# Editing a nanobody against a Pseudoalteromonas orphan protein

The target was an orphan protein from Pseudoalteromonas.

Target sequence: MRILIVAAVIIAAYLGYQHFDNQTRQNAFNTLLETIDVQPINQFELKQSLNTQVEARCQAIGTDETNLEKMEECLNLIHTYQDECELQIFRLAPVEFDNGSEAIDYGKRYQKCVLSNQFAYLVDTKTI

Starting nanobody, numbered sequentially along the chain: EVQLVESGGGLVQAGGSLRLSCVASGITDLSFIMAWYRQPPGNERDWVATIGRIPIVYADSVKGRFTVSRDNAKNTLYLQMNSLEPEDTATYYCWDPMDDIWGQGTLVTVSS

Predicted structure:
Amino acid sequence: MRILIVAAVIIAAYLGYQHFDNQTRQNAFNTLLETIDVQPINQFELKQSLNTQVEARCQAIGTDETNLEKMEECLNLIHTYQDECELQIFRLAPVEFDNGSEAIDYGKRYQKCVLSNQFAYLVDTKTI
Amino acid sequence: EVQLVESGGGLVQAGGSLRLSCVASGITDLSFIMAWYRQPPGNERDWVATIGRIPIVYADSVKGRFTVSRDNAKNTLYLQMNSLEPEDTATYYCWDPMDDIWGQGTLVTVSS
Repeated sequence: MRILIVAAVIIAAYLGYQHFDNQTRQNAFNTLLETIDVQPINQFELKQSLNTQVEARCQAIGTDETNLEKMEECLNLIHTYQDECELQIFRLAPVEFDNGSEAIDYGKRYQKCVLSNQFAYLVDTKTI
Repeated sequence: EVQLVESGGGLVQAGGSLRLSCVASGITDLSFIMAWYRQPPGNERDWVATIGRIPIVYADSVKGRFTVSRDNAKNTLYLQMNSLEPEDTATYYCWDPMDDIWGQGTLVTVSS
């Protein structure tokens, strides 16, 4: 009885932490997107934010799946393709972004580009 | 409308070779980054290889046996599969990550 209660509490705490962490990441990105119409960001700032978000998805493998080798493989693969994806996706992009939906479109294409590997399943989650 | 069409699949004996093609239509150029995936019967889709301008990366299970190449004049991506094993039996798909477009797939069956 006590062991089952303790396990249930631990599981509930873990699930609560995961939900809160995902919500915090999503809120920060949504806040950035909501401010673009009022405070435009330049192309460099958007790229930095996107790189940080993609790296965070790889780093979550180390915490959520407890697999550091897989995390490092993910990070190495996205770093391999970063320059090519930036060049290709942002070739015709505006110097400054003042439209949130446009920034989202470029962001989704960039994330799919750098994660076109065995870690493509990371793109199907909510935006961070 | 952009479409990807895979071809070249079929039945082959273990140790044999096949060359798969992926032709893009409705667009003038392939994306710089393209990928091959495969789905074994009853299993999830697995990554096989990705080709960009410079870096080509392969899954460990196919390194040294599979080679990806492209012909931009024909809007075609190729997968040369050598030394085929029964474990390579799958439906093979090409993927354009920039447009998030998949082909319909081509079946490869490797008999022992």

Nothing was measured at the bench: all structures and outcomes here were computed predictions.

## Trial 1: M98F

M98F, in the binder's CDR3, was computed to be about neutral, so the starting design remained the incumbent. Met98 had rested against target Gln88. Phenylalanine kept that contact, reached target Arg91 and Leu92, and made a backbone hydrogen bond to target Arg109, yet the wider footprint brought no clear benefit.

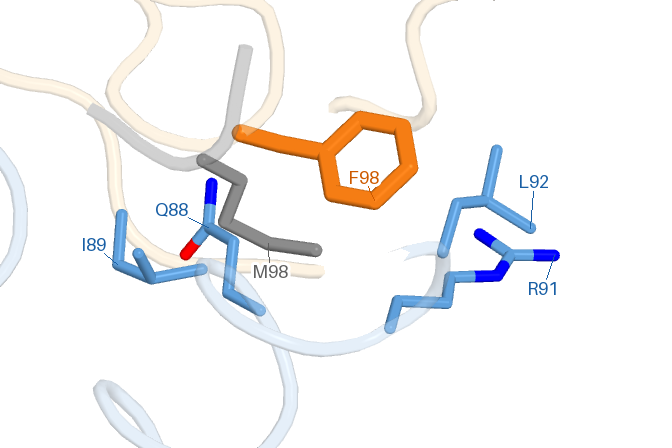
M98F near target Gln88, Ile89, Arg91 and Leu92, with the old binder laid onto the new pose, the old side chain gray, the new orange and target residues blue. Only one of the repeated predictions is pictured each time, with dashes for its possible hydrogen bonds; only those that persist from model to model count as bonds in the text.

## Trial 2: P55D and M98D

Pairing P55D in CDR2 with M98D was computed to be unfavorable. Binder Pro55 had lain against target Thr80 and Tyr81, and Met98 against target Gln88; afterward the nanobody could not be placed reliably. Burying carboxylates where nonpolar groups had sat was plausibly costly, though neither edit was isolated.

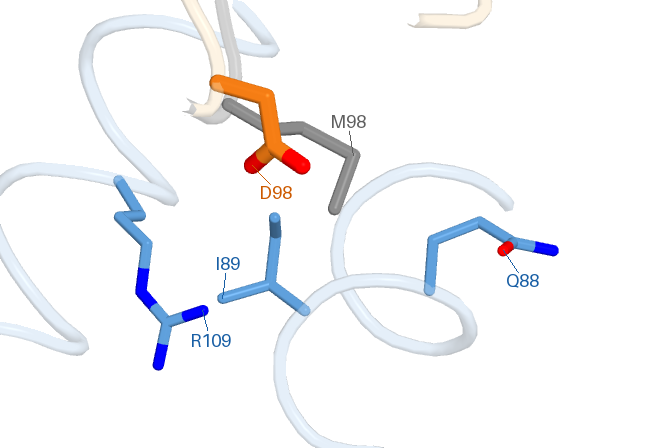
M98D with target Gln88, Ile89 and Arg109.

## Trial 3: F32R

F32R, in CDR1, made little computed difference. Binder Phe32 had both packed against target Gln88 and formed a backbone hydrogen bond to it, whereas arginine only grazed target Glu84 and Gln88. No salt bridge formed despite the nearby acid.

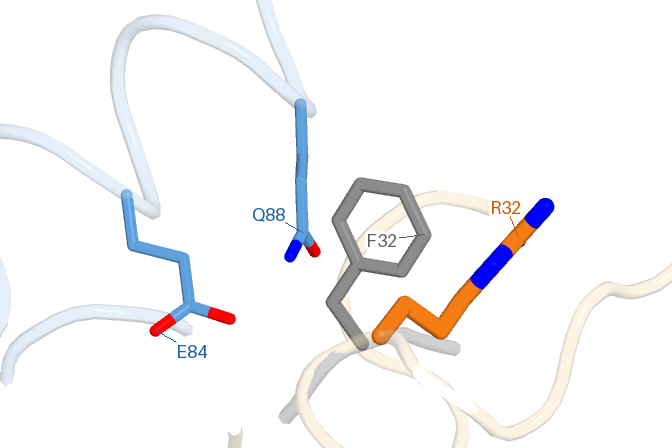
F32R with target Glu84 and Gln88.

## Trial 4: I33F and R53N

I33F in CDR1 and R53N in CDR2 were together computed to be unfavorable. Binder Ile33 had nestled among target Tyr81, Glu84 and Cys113, and binder Arg53 had engaged the same glutamate. The variant had no trustworthy placement. Crowding by the ring or loss of the positive charge could have been responsible.

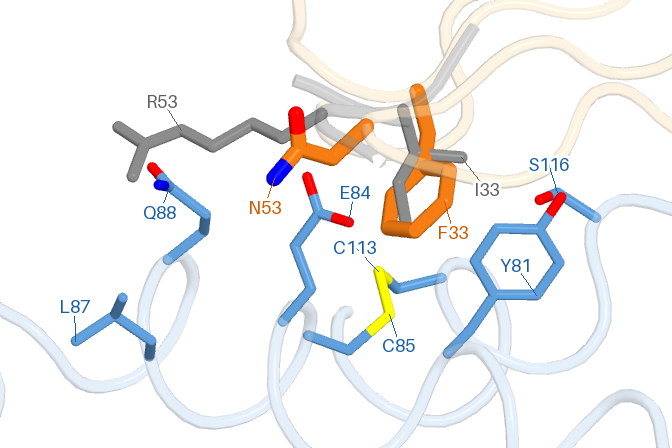
I33F and R53N with target residues including Tyr81, Glu84 and Cys113.

## Trial 5: S31K

The CDR1 edit S31K was computed to be essentially neutral. Binder Ser31 had just brushed target Gln88, and lysine found no lasting partner, suggesting a position at the solvent-exposed rim.

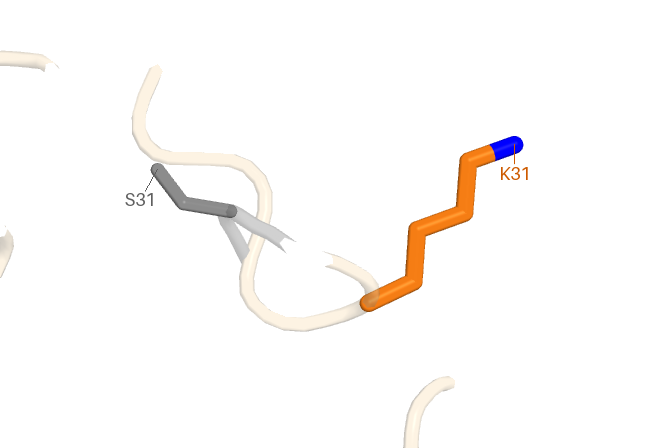
S31K, with the old binder laid onto the new pose and no target residue near enough to draw.

## Trial 6: I33L

With I33L, the prediction stayed about level and the starting design was kept. Leucine retained the contacts with target Tyr81 and Cys113, gave up Glu84, and made a backbone hydrogen bond to target Gln88. The site appeared to accept an aliphatic side chain of the same size with different branching.

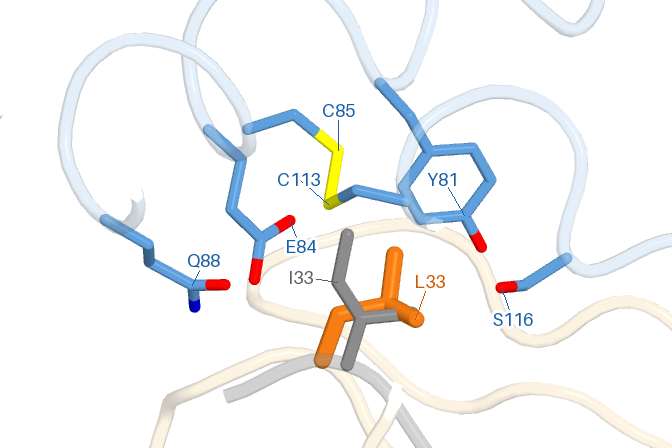
I33L with target residues including Tyr81, Glu84, Gln88 and Cys113.

## Trial 7: I56T and V57I

The adjacent CDR2 edits I56T and V57I were computed to be favorable, and the variant became the incumbent. Binder position 56 still only skimmed target Tyr81, while position 57, now a carbon larger, still leaned on that ring. Elsewhere, binder Phe32 gained target Glu84, Cys85 and Cys113, as Ile33 left target Glu84 and Met98 left target Gln88. The benefit may have come from this resettling, but could not be assigned to either edit.

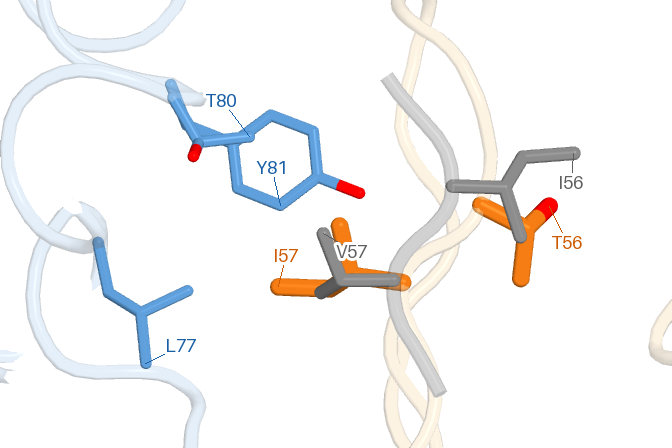
V57I and I56T with target Leu77, Thr80 and Tyr81.

## Trial 8: P55H

P55H was computed to be favorable and was carried forward. In the incumbent, binder Pro55 had offered only a backbone hydrogen bond to target Tyr81. Histidine kept it and added packing against target Thr80 and Tyr81, although binder Gly52 lost its backbone bond to that tyrosine. A flat, polar imidazole plausibly suited a helical surface bearing hydroxyls and an aromatic ring.

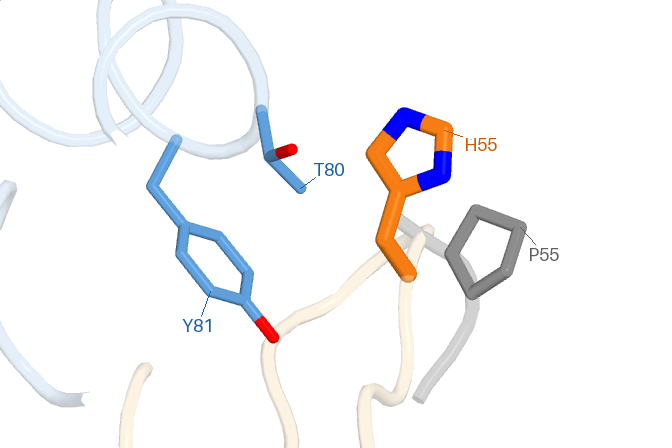
P55H with target Thr80 and Tyr81.

## Trial 9: F32Y and H55G

Combining F32Y with H55G was computed to be unfavorable. Binder Phe32 had covered target Glu84, Cys85, Gln88 and Cys113, but tyrosine made only glancing contact with Glu84 and Gln88. Glycine surrendered nearly all of histidine's hold on target Thr80 and Tyr81. The nanobody shifted, and its Thr50 also came off Tyr81. Either the added hydroxyl or the missing imidazole could have started the movement.

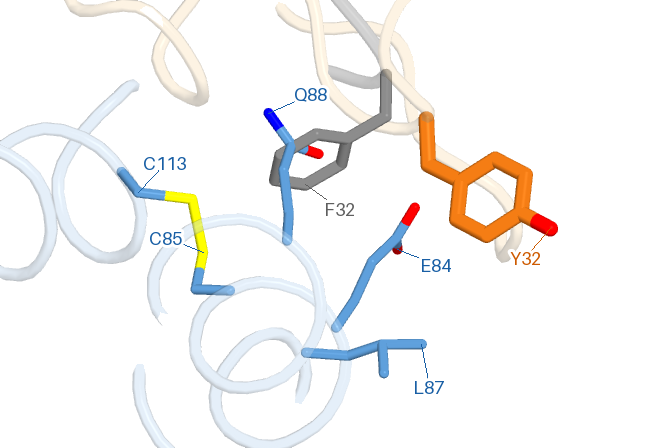
F32Y with target Glu84, Cys85, Leu87, Gln88 and Cys113.

## Trial 10: T56Y

T56Y was computed to be strongly unfavorable. Like threonine, the new tyrosine hardly met target Tyr81, so its own contacts did not explain the result. The losses lay elsewhere: binder Phe32 left target Glu84 and Cys113, and binder Thr50 lost its backbone bond to target Tyr81. A compact, beta-branched residue at 56 may have helped hold CDR2 in shape.

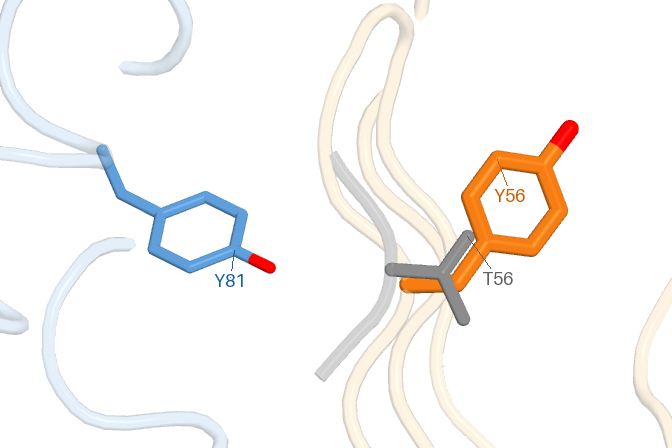
T56Y with target Tyr81.

## Trial 11: I33T

The computed effect of I33T was unfavorable. Threonine kept isoleucine's contacts with target Tyr81 and Cys113 and even added a hydrogen bond to target Glu84. However, binder Phe32 lost target Cys113, and binder Tyr37 and Thr50 lost hydrogen bonds to target Asn117 and Tyr81, respectively. The new bond probably did not repay putting a smaller, polar group in a partly hydrophobic site.

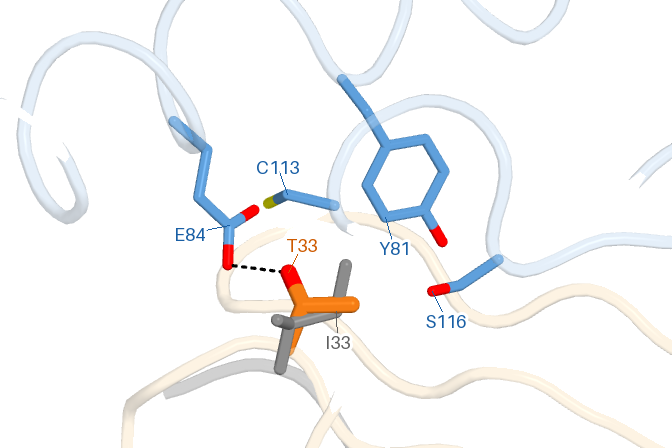
I33T with target Tyr81, Glu84, Cys113 and Ser116.

## Trial 12: P97S

P97S, in CDR3, was computed to be favorable and gave the next incumbent. Proline had contacted target Lys112; serine sat against target Cys113 instead. Binder Phe32 moved off Cys113, gaining target Leu87 and a backbone hydrogen bond to target Gln88, while binder Ile33 recovered target Glu84. A smaller, less constrained residue may have let CDR1 seat better, outweighing losses such as that between binder Met98 and target Ile89.

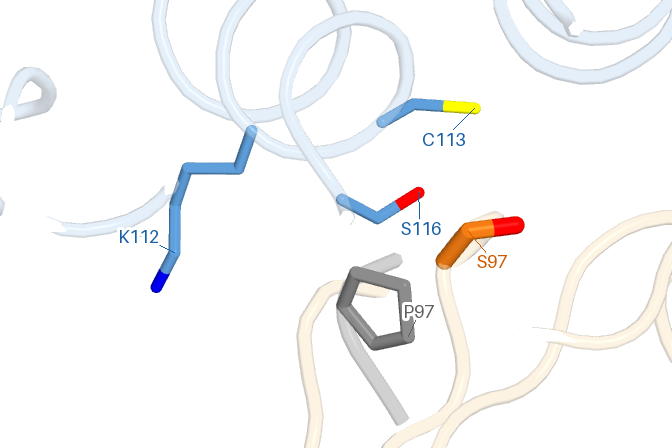
P97S with target Lys112, Cys113 and Ser116.

## Trial 13: S97V

At the same position, S97V was computed to be unfavorable. Valine traded target Cys113 for Lys112 and Ser116, and the gains just made by binder Phe32 and Ile33 were undone. Because valine and proline gave such similar arrangements, serine's advantage seemed to lie in its small size or polarity more than in simply removing the proline ring.

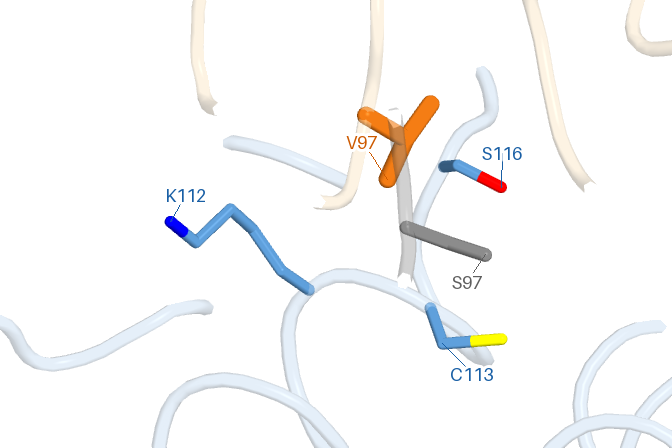
S97V with target Lys112, Cys113 and Ser116.

## Trial 14: D99L

D99L, in CDR3, was computed to be unfavorable by a wide margin. Aspartate had only fringed target Arg109, and leucine had no persistent contact. The binder's framework contacts rearranged: Trp47 lost target Ser116 and Asn117, while Tyr37 left target Ala120 and bonded to the backbone of those residues. Asp99 may have supplied longer-range attraction to target Arg109 and Lys112, or supported the loop's conformation.

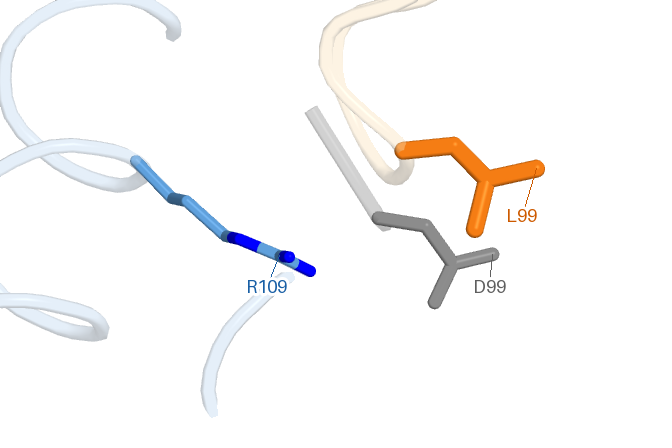
D99L with target Arg109.

## Trial 15: I33L and D99L

Made together, I33L and D99L were computed to be unfavorable. Binder Leu33 again exchanged target Glu84 for a backbone bond to Gln88, and Leu99 again found no partner. Binder Phe32 lost target Leu87 and its own bond to Gln88. The single-edit trials pointed to D99L as the likelier cause.

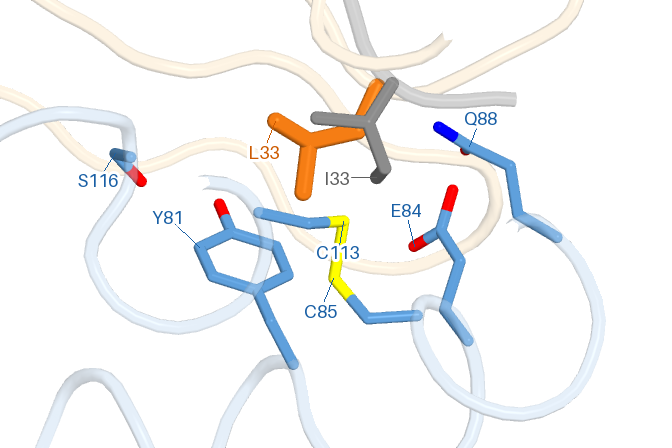
I33L with target residues including Tyr81, Gln88 and Cys113.

## Trial 16: G52N and I57T

The CDR2 pair G52N and I57T was computed to be markedly unfavorable. Binder Gly52 had lain just within reach of target Tyr81 and Glu84, and Ile57 had bridged target Tyr81 and Asn117. No dependable binding mode emerged afterward, leaving crowding at 52 and lost hydrophobic surface at 57 as unseparated possibilities.

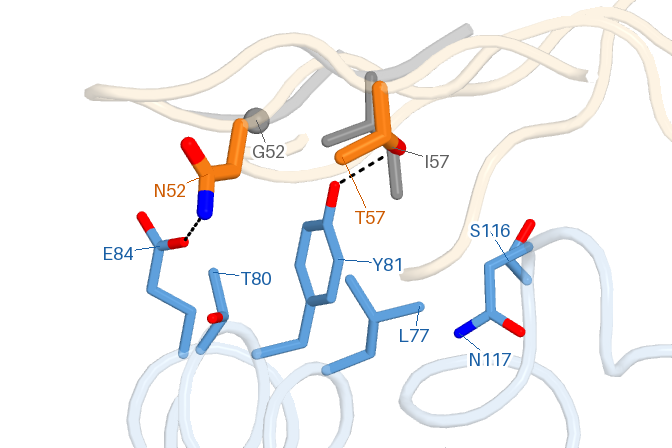
I57T and G52N with target residues including Tyr81, Glu84 and Asn117.

## Trial 17: G52D

On its own, G52D was computed to be highly unfavorable. Aspartate pressed against target Tyr81, which glycine had scarcely met, but binder Thr50 lost both its packing and its backbone bond there, and binder Phe32 lost target Leu87. The side chain probably intruded where close approach was needed, while bringing a like charge near target Glu84.

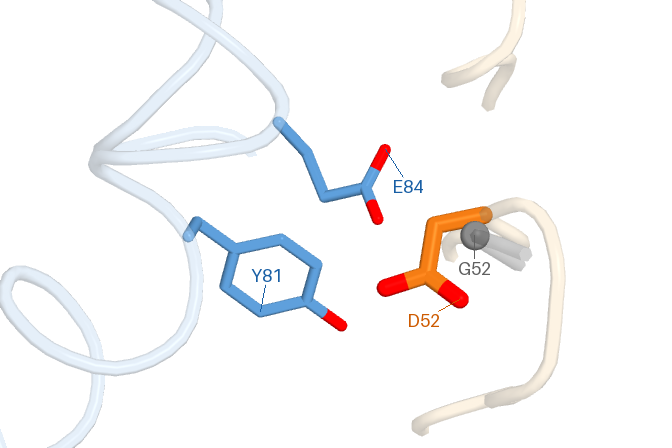
G52D with target Tyr81 and Glu84.

## Trial 18: L30D and I33L

L30D with I33L, both in CDR1, was computed to be roughly neutral, and the incumbent stood. Binder position 30 stayed clear of the target before and after. Leu33 made its familiar swap of target Glu84 for a bond to Gln88, which may have offset the losses: binder Phe32 gave up target Leu87 and its Gln88 bond, and binder Arg53 its salt bridge to Glu84.

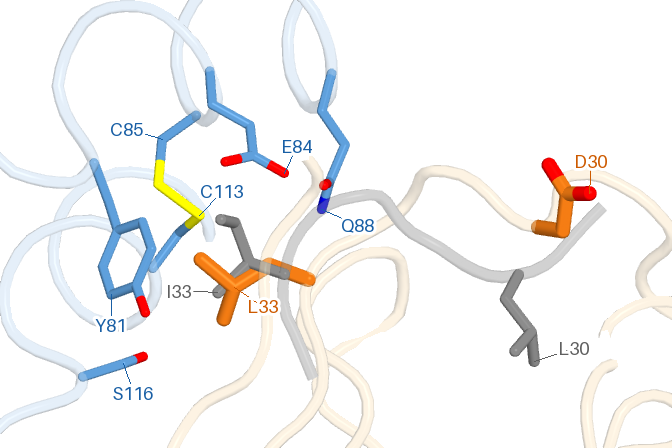
I33L and L30D with target residues including Tyr81, Glu84, Gln88 and Cys113.

## Trial 19: S31W and F32L

S31W and F32L were jointly computed to be unfavorable. Tryptophan lost serine's faint contact with target Gln88 and found no other. Leucine retained only packing against Gln88, where phenylalanine had also spanned target Glu84 and Leu87, and binder Arg53 lost its packing and salt bridge with Glu84. The shorter reach at 32 was a plausible cause, but the tryptophan could not be excluded.

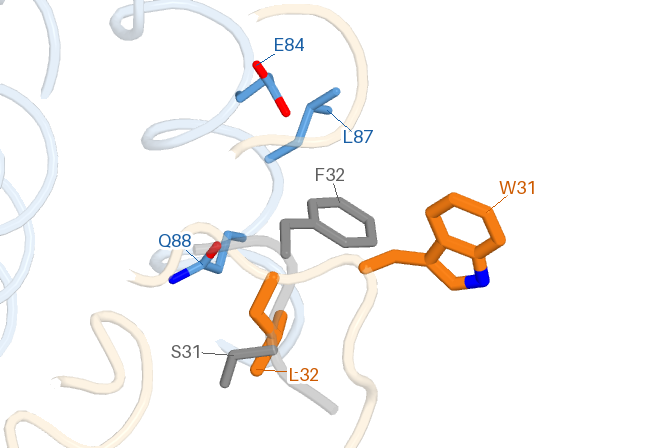
F32L and S31W with target Glu84, Leu87 and Gln88.

## The final design: P55H, I56T, V57I and P97S

The best design overall was the incumbent from trial 12. Its edits together were computed to be strongly favorable relative to the start, although the interface was predicted with only moderate confidence.

Final sequence: EVQLVESGGGLVQAGGSLRLSCVASGITDLSFIMAWYRQPPGNERDWVATIGRIHTIYADSVKGRFTVSRDNAKNTLYLQMNSLEPEDTATYYCWDSMDDIWGQGTLVTVSS

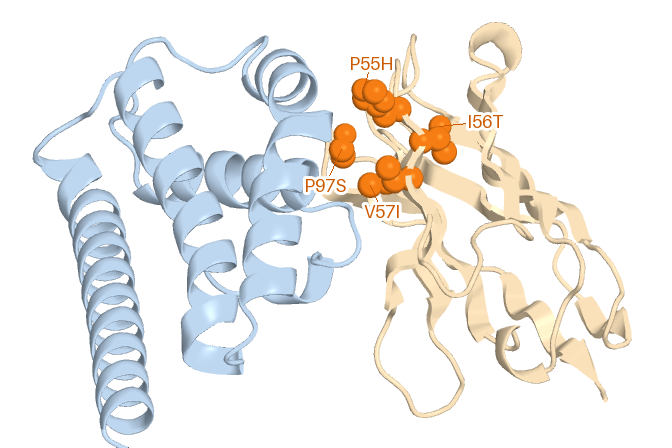
The whole final complex, with the target pale blue, the binder pale orange and side chains that differ from the start as orange spheres.

## What the predictions favored

The modelled interface centered on the target's helical surface from Thr80 to Gln88, together with the stretch from Arg109 to Ala120. Around target Tyr81, the predictions favored a binder with histidine at 55, glycine at 52 leaving room for Thr50, and the combination of Thr56 and Ile57. Binder position 33 suited a medium aliphatic side chain, isoleucine or leucine. Binder Phe32 spanned target Glu84, Leu87 and Gln88, though arginine was tolerated there early on, and binder Arg53 paired with Glu84.

In CDR3, the predictions favored a small serine at 97 and keeping Asp99, while 98 accepted methionine or phenylalanine. Binder Asp100 formed a salt bridge with target Lys112, and the binder's aromatic Tyr37, Trp47 and Trp95 covered the target from Lys112 to Ala120, but none of these was varied.

The clearest things to avoid in the binder were aspartate at 52, tyrosine at 56 and leucine at 99, followed by threonine at 33 and valine at 97. The most damaging single edits all replaced residues that scarcely met the target, so the predictions favored preserving the size and charge of these supporting positions as carefully as the direct contacts.